Mutational analysis of a minibinder against ribosomal protein eS6

The starting design is a helical minibinder of 93 residues, modelled against strands and loops of the small ribosomal subunit protein eS6 from Natrialbaceae. The structures and binding effects described here may be plausible, but all are computed and none is measured.

Target sequence: MASFTVVVGDPDSGSSYQLEAEDQDANRFIGKSIGEEVDGGAVGLDGYTLEITGGSDDAGRPLNPNVPGANLTEVLMEGRQTGYKPSRDGERRRVTVRGSEVSDAVAQINASIVDRGSADVDELLGEGEDDE

Starting design: SEEKVKKLLKLIKEEAMKDPKLKEAIKLFEEEFGMDVMDVIYMQARKYLDKLLEKHSIEKLVEKYKKNPDKGVFNMIFLQLEFYYKVLKKKRQ

Backbone model:
Amino acid sequence: MASFTVVVGDPDSGSSYQLEAEDQDANRFIGKSIGEEVDGGAVGLDGYTLEITGGSDDAGRPLNPNVPGANLTEVLMEGRQTGYKPSRDGERRRVTVRGSEVSDAVAQINASIVDRGSADVDELLGEGEDDE
Amino acid sequence: SEEKVKKLLKLIKEEAMKDPKLKEAIKLFEEEFGMDVMDVIYMQARKYLDKLLEKHSIEKLVEKYKKNPDKGVFNMIFLQLEFYYKVLKKKRQ
Repeated sequence: MASFTVVVGDPDSGSSYQLEAEDQDANRFIGKSIGEEVDGGAVGLDGYTLEITGGSDDAGRPLNPNVPGANLTEVLMEGRQTGYKPSRDGERRRVTVRGSEVSDAVAQINASIVDRGSADVDELLGEGEDDE
Repeated sequence: SEEKVKKLLKLIKEEAMKDPKLKEAIKLFEEEFGMDVMDVIYMQARKYLDKLLEKHSIEKLVEKYKKNPDKGVFNMIFLQLEFYYKVLKKKRQ
């Protein structure tokens, strides 16, 4: 069964949370891509809705939002694409990227709260004040 | 705006550079992938970061979280760099 670390940002409070999704909860992420929504119940945020905004595979490779599918592929990078650092203007380079679809090759998912439930995040996660 | 987000991320990066592990994570990521790690983190957390700065000023976020970098937006960035350190340091041994 799949397992993910899910880093959830809450833009209303400015907080962030490192949460886990395992087994059946992790399956709620499988097959979804960057930009798609997942029920927050998958990470203990009942009533919330999350949007997948990014991720990283188990080799540290970031998921590329512009590449469909879950597989590694080569893309031609130019200076105005995400994060690419050309040594001079107009330089292009082939880089291997991971597609935007979550699979069991993914280790970490980045998500943002996009719809809130009625309960407080700290209440749902239990004792946010006890994280010492 | 994107410009505001990049300003916030620059300030967080400066704090990260004070930690030798996070500083090395930045170096390892950029050597391995040829990409600016902070630009990648912006893409990975774009919706959160964009909305955060619609609701909060950079000055208030820095004031609130710089002294407690295990929380909020500082923690989110630091956790991401720690993940990269762990994964990429292993490859280079």

Binder helix 3 runs from target P62 and P65, past the T53–S56 strand, to the loop around target P11 and D12. Helix 2 lies against target G60–P62, while helix 5 covers target S16, Q18, S56, A107 and Q108. Each mutant is made from, and compared with, the best design so far, called the parent. Mutations are always in the binder, and target residues are labelled as such.

1. L52F/L79I changes two leucines: L52 in helix 3 rests on target G14, and L79 in helix 5 on target Q18. The mutant's affinity is estimated to be close to that of the parent, which is retained. F52 spreads over target P11–G14 and I79 still meets target Q18, but binder H56 loses its hydrogen bond to the target P11 backbone. Such losses may offset the ring's wider coverage.

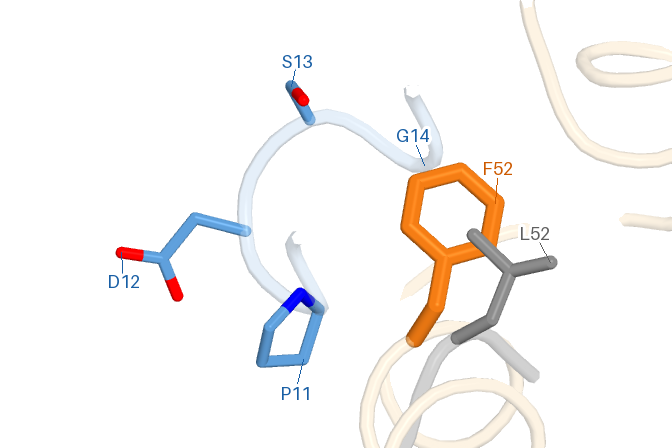
L52F beside target P11, D12, S13 and G14, with the old side chain in gray, the new one in orange and target residues in blue. The close-ups each come from a single predicted structure, whose polar contacts are dashed; the description keeps to bonds found in a majority of the models.

2. F33Y/L52I alters F33 in helix 2, which lies against target G60 and R61, and the leucine on target G14. By the model's reckoning, the mutant binds more weakly than the parent and is set aside. Y33 adds a hydrogen bond to the target A59 backbone, and I52 additionally reaches target P11. These gains do not explain the decline.

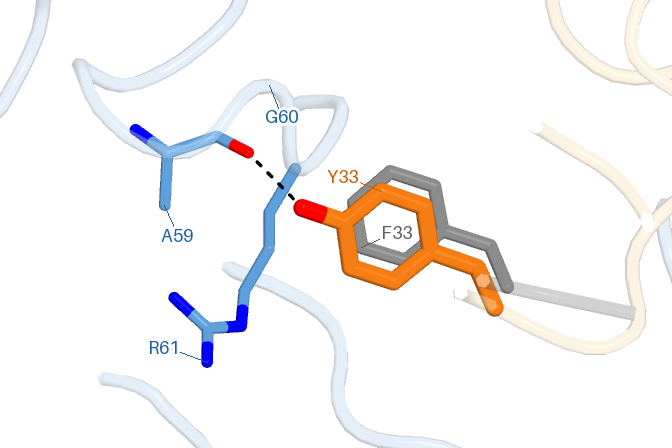
F33Y with target A59, G60 and R61.

3. L79S puts a small polar residue in place of the leucine on target Q18. The model reports impaired binding, so the parent stands. S79 only grazes that glutamine. Since isoleucine is tolerated in mutant 1, the position probably benefits from aliphatic bulk that can cover the glutamine's methylene groups.

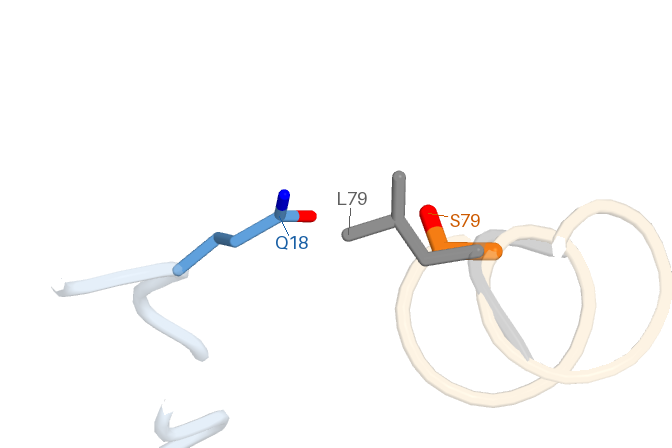
L79S with target Q18.

4. M35L/Y48R replaces loop residue M35, which touches target P62, and Y48 in helix 3, which covers target G9–P11 and hydrogen-bonds to the target G14 backbone. Set against the parent, predicted binding is far worse, and the pair is dropped. L35 contacts target V95 instead, while R48 finds no stable partner. Loss of the ring's flat packing surface is the likely main cause, although M35L may contribute.

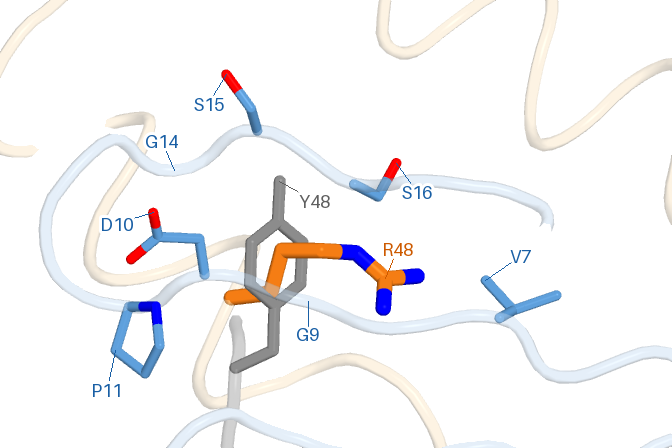
Y48R with target V7, G9–P11 and G14–S16.

5. K47H/K55N exchanges two helix 3 lysines that form salt bridges with target E51 and D12, respectively. With the parent as reference, predicted affinity decreases, and both lysines stay. H47 and N55 hydrogen-bond to the same carboxylates, and N55 also to the target P11 backbone. Largely neutral side chains seem a poor substitute for positive charge at one or both sites.

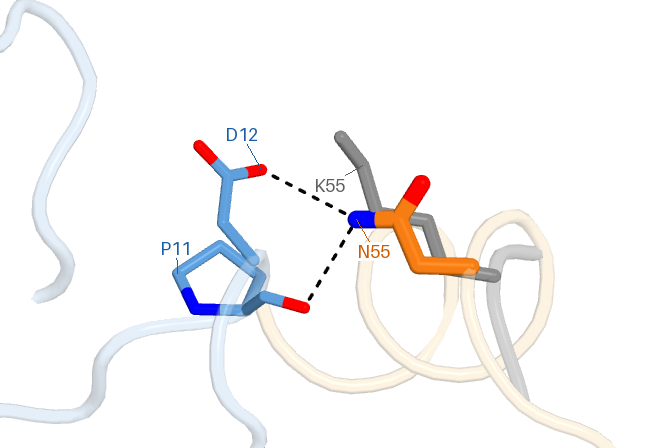
K55N with target P11 and D12.

6. K71N/G72N changes the loop before helix 5, where K71 has no persistent contact and the G72 backbone hydrogen-bonds to target S16. Estimated affinity is near the parent's, and neither mutation is kept. N71 brushes target G14–S16, and N72 preserves the hydrogen bond, presumably because a main-chain interaction can survive a change of side chain.

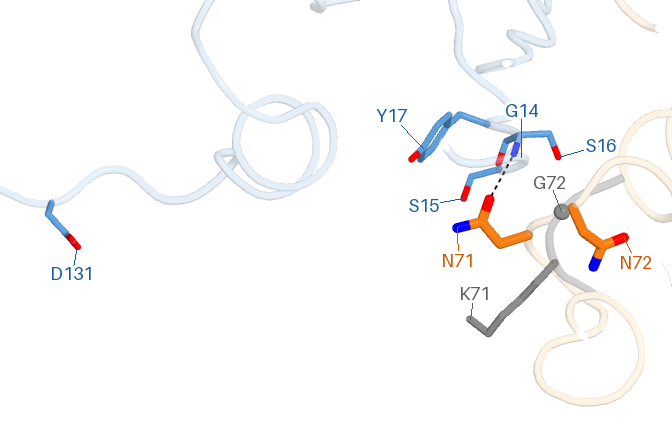
K71N/G72N with target G14–Y17 and D131.

7. K51W/V87K replaces K51 in helix 3, which sits on target P11, and V87 in helix 5, which sits on target A59. The model rates the mutant a weaker binder than the parent, and it is discarded. W51 extends to target S112 and V114, and K87 forms a salt bridge with target D58, while binder L79 leaves target Q18. The cost of desolvating K87 may outweigh the gains, but the contacts give no clear answer.

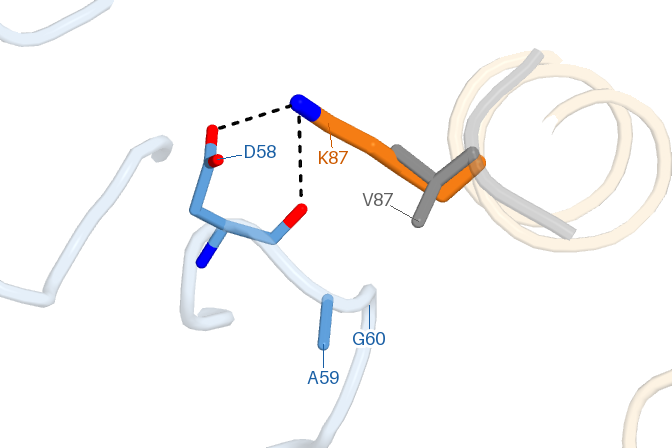
V87K with target D58, A59 and G60.

8. Y48N changes only the tyrosine that covers target G9–P11. The model's output is impaired binding, so Y48 remains. N48 touches and hydrogen-bonds to target S112 but makes none of the ring's contacts. Together with mutant 4, this suggests that the patch suits an aromatic ring, which can lie closely over glycine and proline.

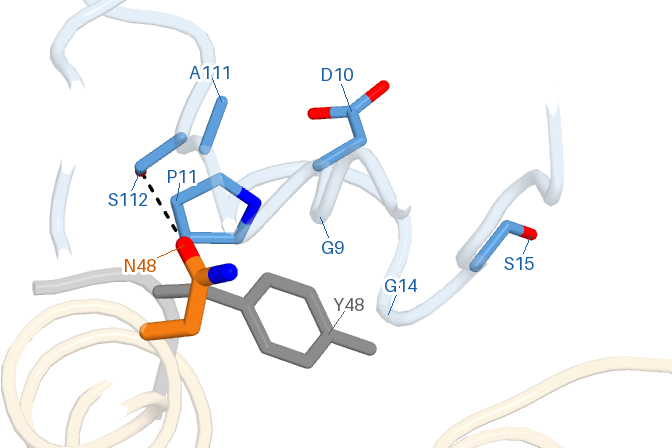
Y48N with target G9–P11, G14, S15, A111 and S112.

9. M43S/F83Y alters M43 in helix 3, on target P65, and F83 in helix 5, on target S56, A107 and Q108. Mutant and parent come out about equivalent in predicted binding, and the parent is kept. S43 makes only marginal contact, whereas Y83 retains target A107 and Q108 and hydrogen-bonds to the target D57 backbone. The effects may cancel, or both may be small.

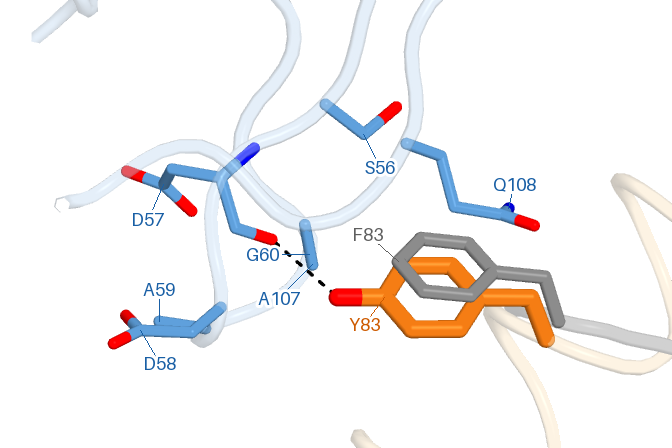
F83Y with target S56–G60, A107 and Q108.

10. K10E/F29Y changes K10 in helix 1, which has no stable target contact, and F29 in helix 2, which rests on target P62. Predicted affinity increases, and the mutant becomes the parent. Y29 hydrogen-bonds to the target G60 backbone, binder M43 now reaches target P62, and E10 has no lasting partner in this model. Pairing a hydroxyl with exposed backbone is a plausible source of the gain, though the two mutations are not separated.

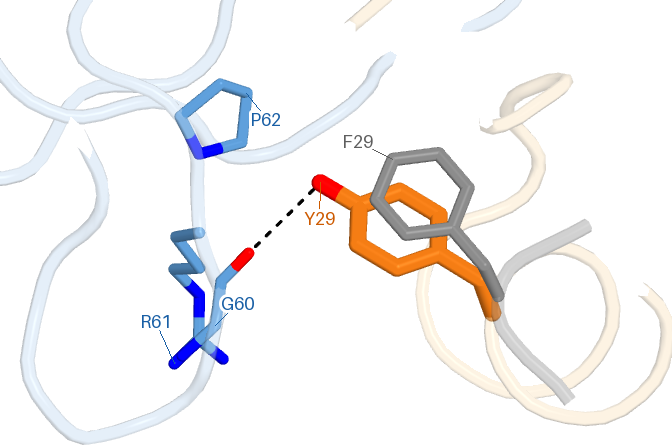
F29Y with target G60, R61 and P62.

11. D19N/F33H alters a loop aspartate with no regular target contact and the phenylalanine on target G60 and R61. Affinity is estimated to be higher than the parent's, and both mutations are carried forward. H33 stays on target G60 and hydrogen-bonds to the target A59 backbone, binder E30 gains a salt bridge with target R93, and N19 remains unengaged. Y33 makes the same backbone bond in mutant 2, so that bond alone is an unlikely explanation. The smaller ring may fit better, or the accompanying mutations may account for the difference.

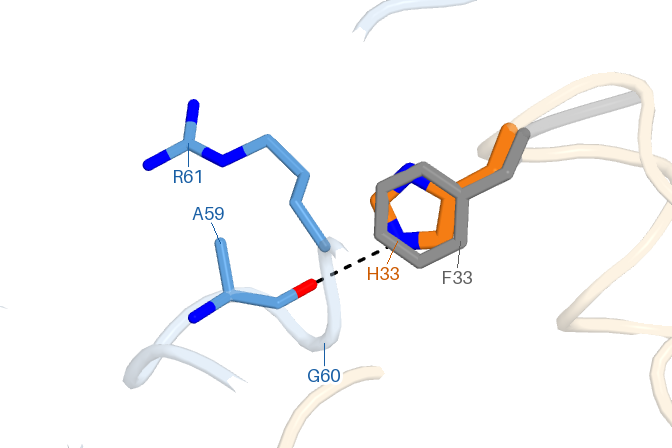
F33H with target A59, G60 and R61.

12. A45W enlarges a helix 3 alanine that has no consistent contact with the target. By the model's reckoning this is a stronger binder, and it replaces the parent. W45 lies against target V7 and N110. The indole probably fills vacant space over these strands, enough to outweigh the loss of hydrogen bonds from binder Q80 to target Q108 and N110 and of a salt bridge from binder K51 to target E51.

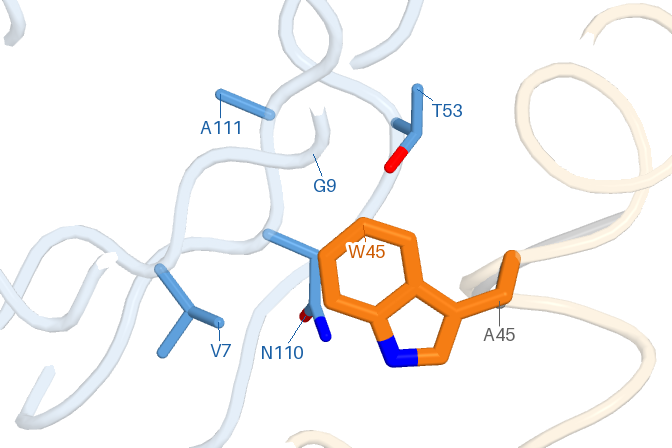
A45W with target V7, G9, T53, N110 and A111.

13. Y29F/E30K removes the hydroxyl bonded to target G60 and reverses the charge of the helix 2 glutamate paired with target R93. The model indicates impaired binding, and the parent is unchanged. F29 only skims target G60 and P62, while K30 places a positive charge near target R93. The missing hydrogen bond, charge repulsion or both could be responsible.

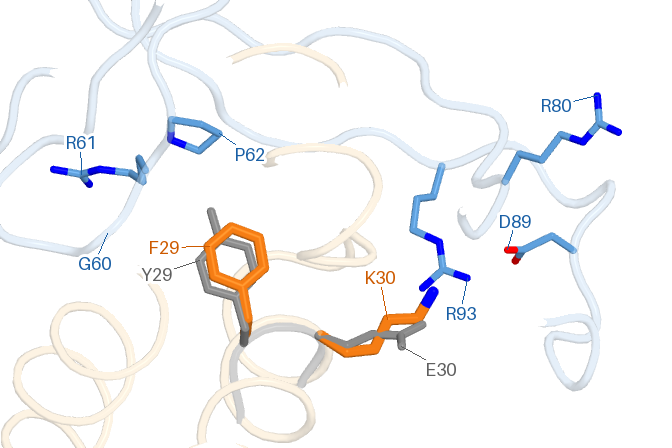
Y29F/E30K with target G60–P62, R80, D89 and R93.

14. L9I swaps a helix 1 leucine that has no sustained target contact for its isomer. The computed comparison puts binding about level with the parent, which stays. I9 likewise does not engage the target. Binder E10 and M38, which both touch target Y84 in the current parent, lose those contacts, suggesting that they contribute little.

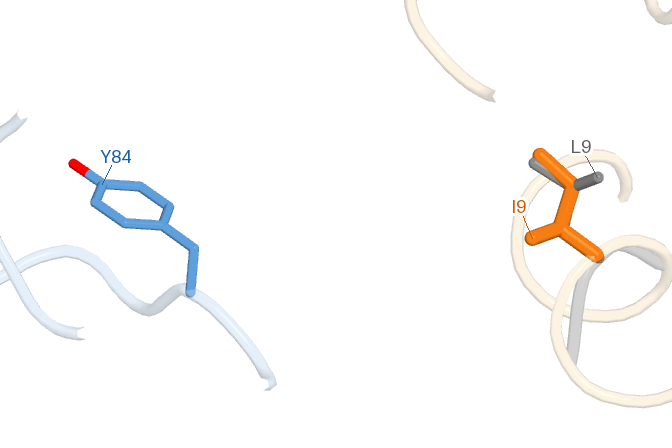
L9I with target Y84.

15. E30P replaces the glutamate paired with target R93, this time alone. Predicted affinity is maintained, and the mutation is not adopted. P30 has no stable target contact, so the salt bridge appears dispensable. Mutant 13 therefore more likely suffers from repulsion or from Y29F than from simply losing this ion pair.

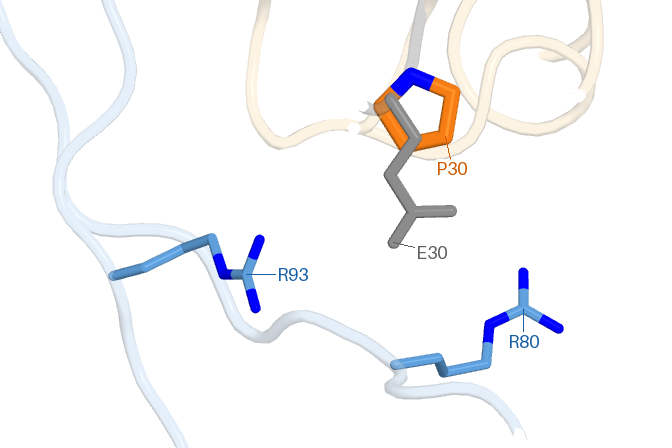
E30P with target R80 and R93.

16. K7S/M38F changes K7 in helix 1, which lacks a regular target partner, and M38 in helix 3, which touches target Y84. Affinity is estimated to be similar to the parent's, and neither mutation is retained. Neither new residue holds a contact with the target, again implying that packing on target Y84 is peripheral.

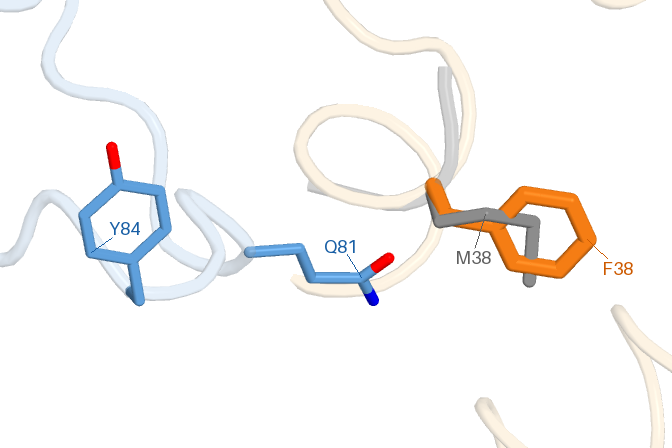
M38F with target Q81 and Y84.

17. E30G/G34M alters two partners of target R93: E30, through its salt bridge, and loop residue G34, through its backbone. The model judges the mutant a far weaker binder than the parent, and it is rejected. Both contacts disappear, the binder shifts on the target, and Y29 and H33 lose their hydrogen bonds to target G60 and A59. Since E30P is tolerated, a likely cause is that the turn after helix 2 needs a backbone conformation favored by glycine at position 34. Added flexibility from G30 may also contribute.

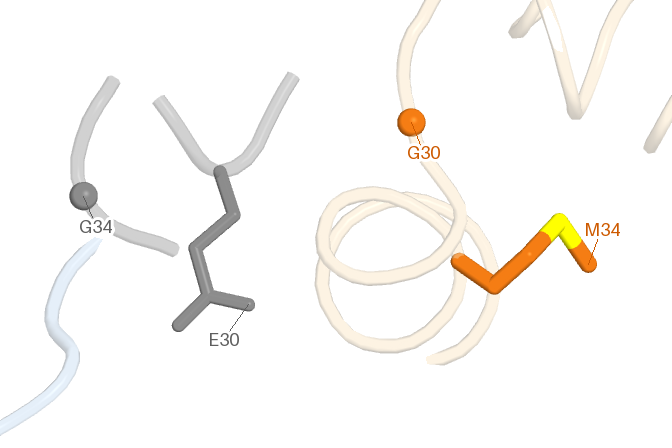
E30G/G34M, with the parent superimposed on the mutant's pose and no target residue near enough to be drawn.

The best design is mutant 12, which carries K10E/D19N/F29Y/F33H/A45W. It is predicted to bind far better than the starting design, and its interface is modelled with confidence.

Final design: SEEKVKKLLELIKEEAMKNPKLKEAIKLYEEEHGMDVMDVIYMQWRKYLDKLLEKHSIEKLVEKYKKNPDKGVFNMIFLQLEFYYKVLKKKRQ

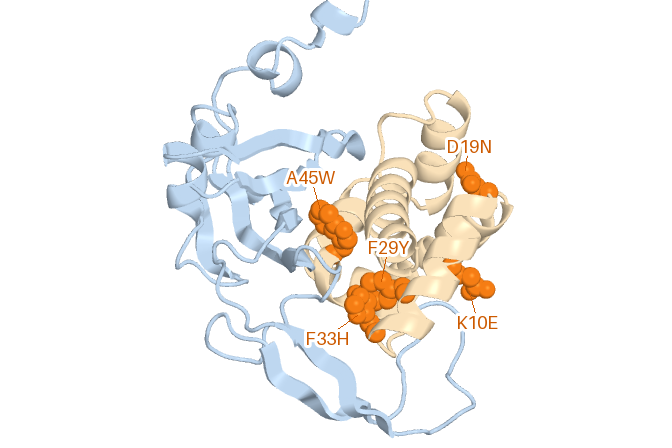
The final complex, with the target in pale blue, the binder in pale orange and side chains that differ from the start as orange spheres.

The predictions favor a binder that anchors helix 3 with two aromatic residues, W45 on target V7 and N110 and Y48 over target G9–P11, each supported by a single mutation. They also favor keeping lysines at 47 and 55, tested only as a pair, opposite target E51 and D12, and an aliphatic residue at 79 beside target Q18. Binder Q44 and Y84 hydrogen-bond to target S56 in both the starting and final models, but their importance is untested.

In helix 2, the preferred designs use rings that hydrogen-bond to the target A59–G60 backbone, Y29 and H33, followed by glycine at 34, although each of these positions is tested only alongside another. The predictions argue against replacing the ring at 48 with asparagine or arginine and against serine at 79, and less certainly against tyrosine at 33, a bulky residue at 34 or a positive charge facing target R93. Contacts with target Y84 and the salt bridge from binder E30 appear optional, and extra contacts do not by themselves improve predicted binding.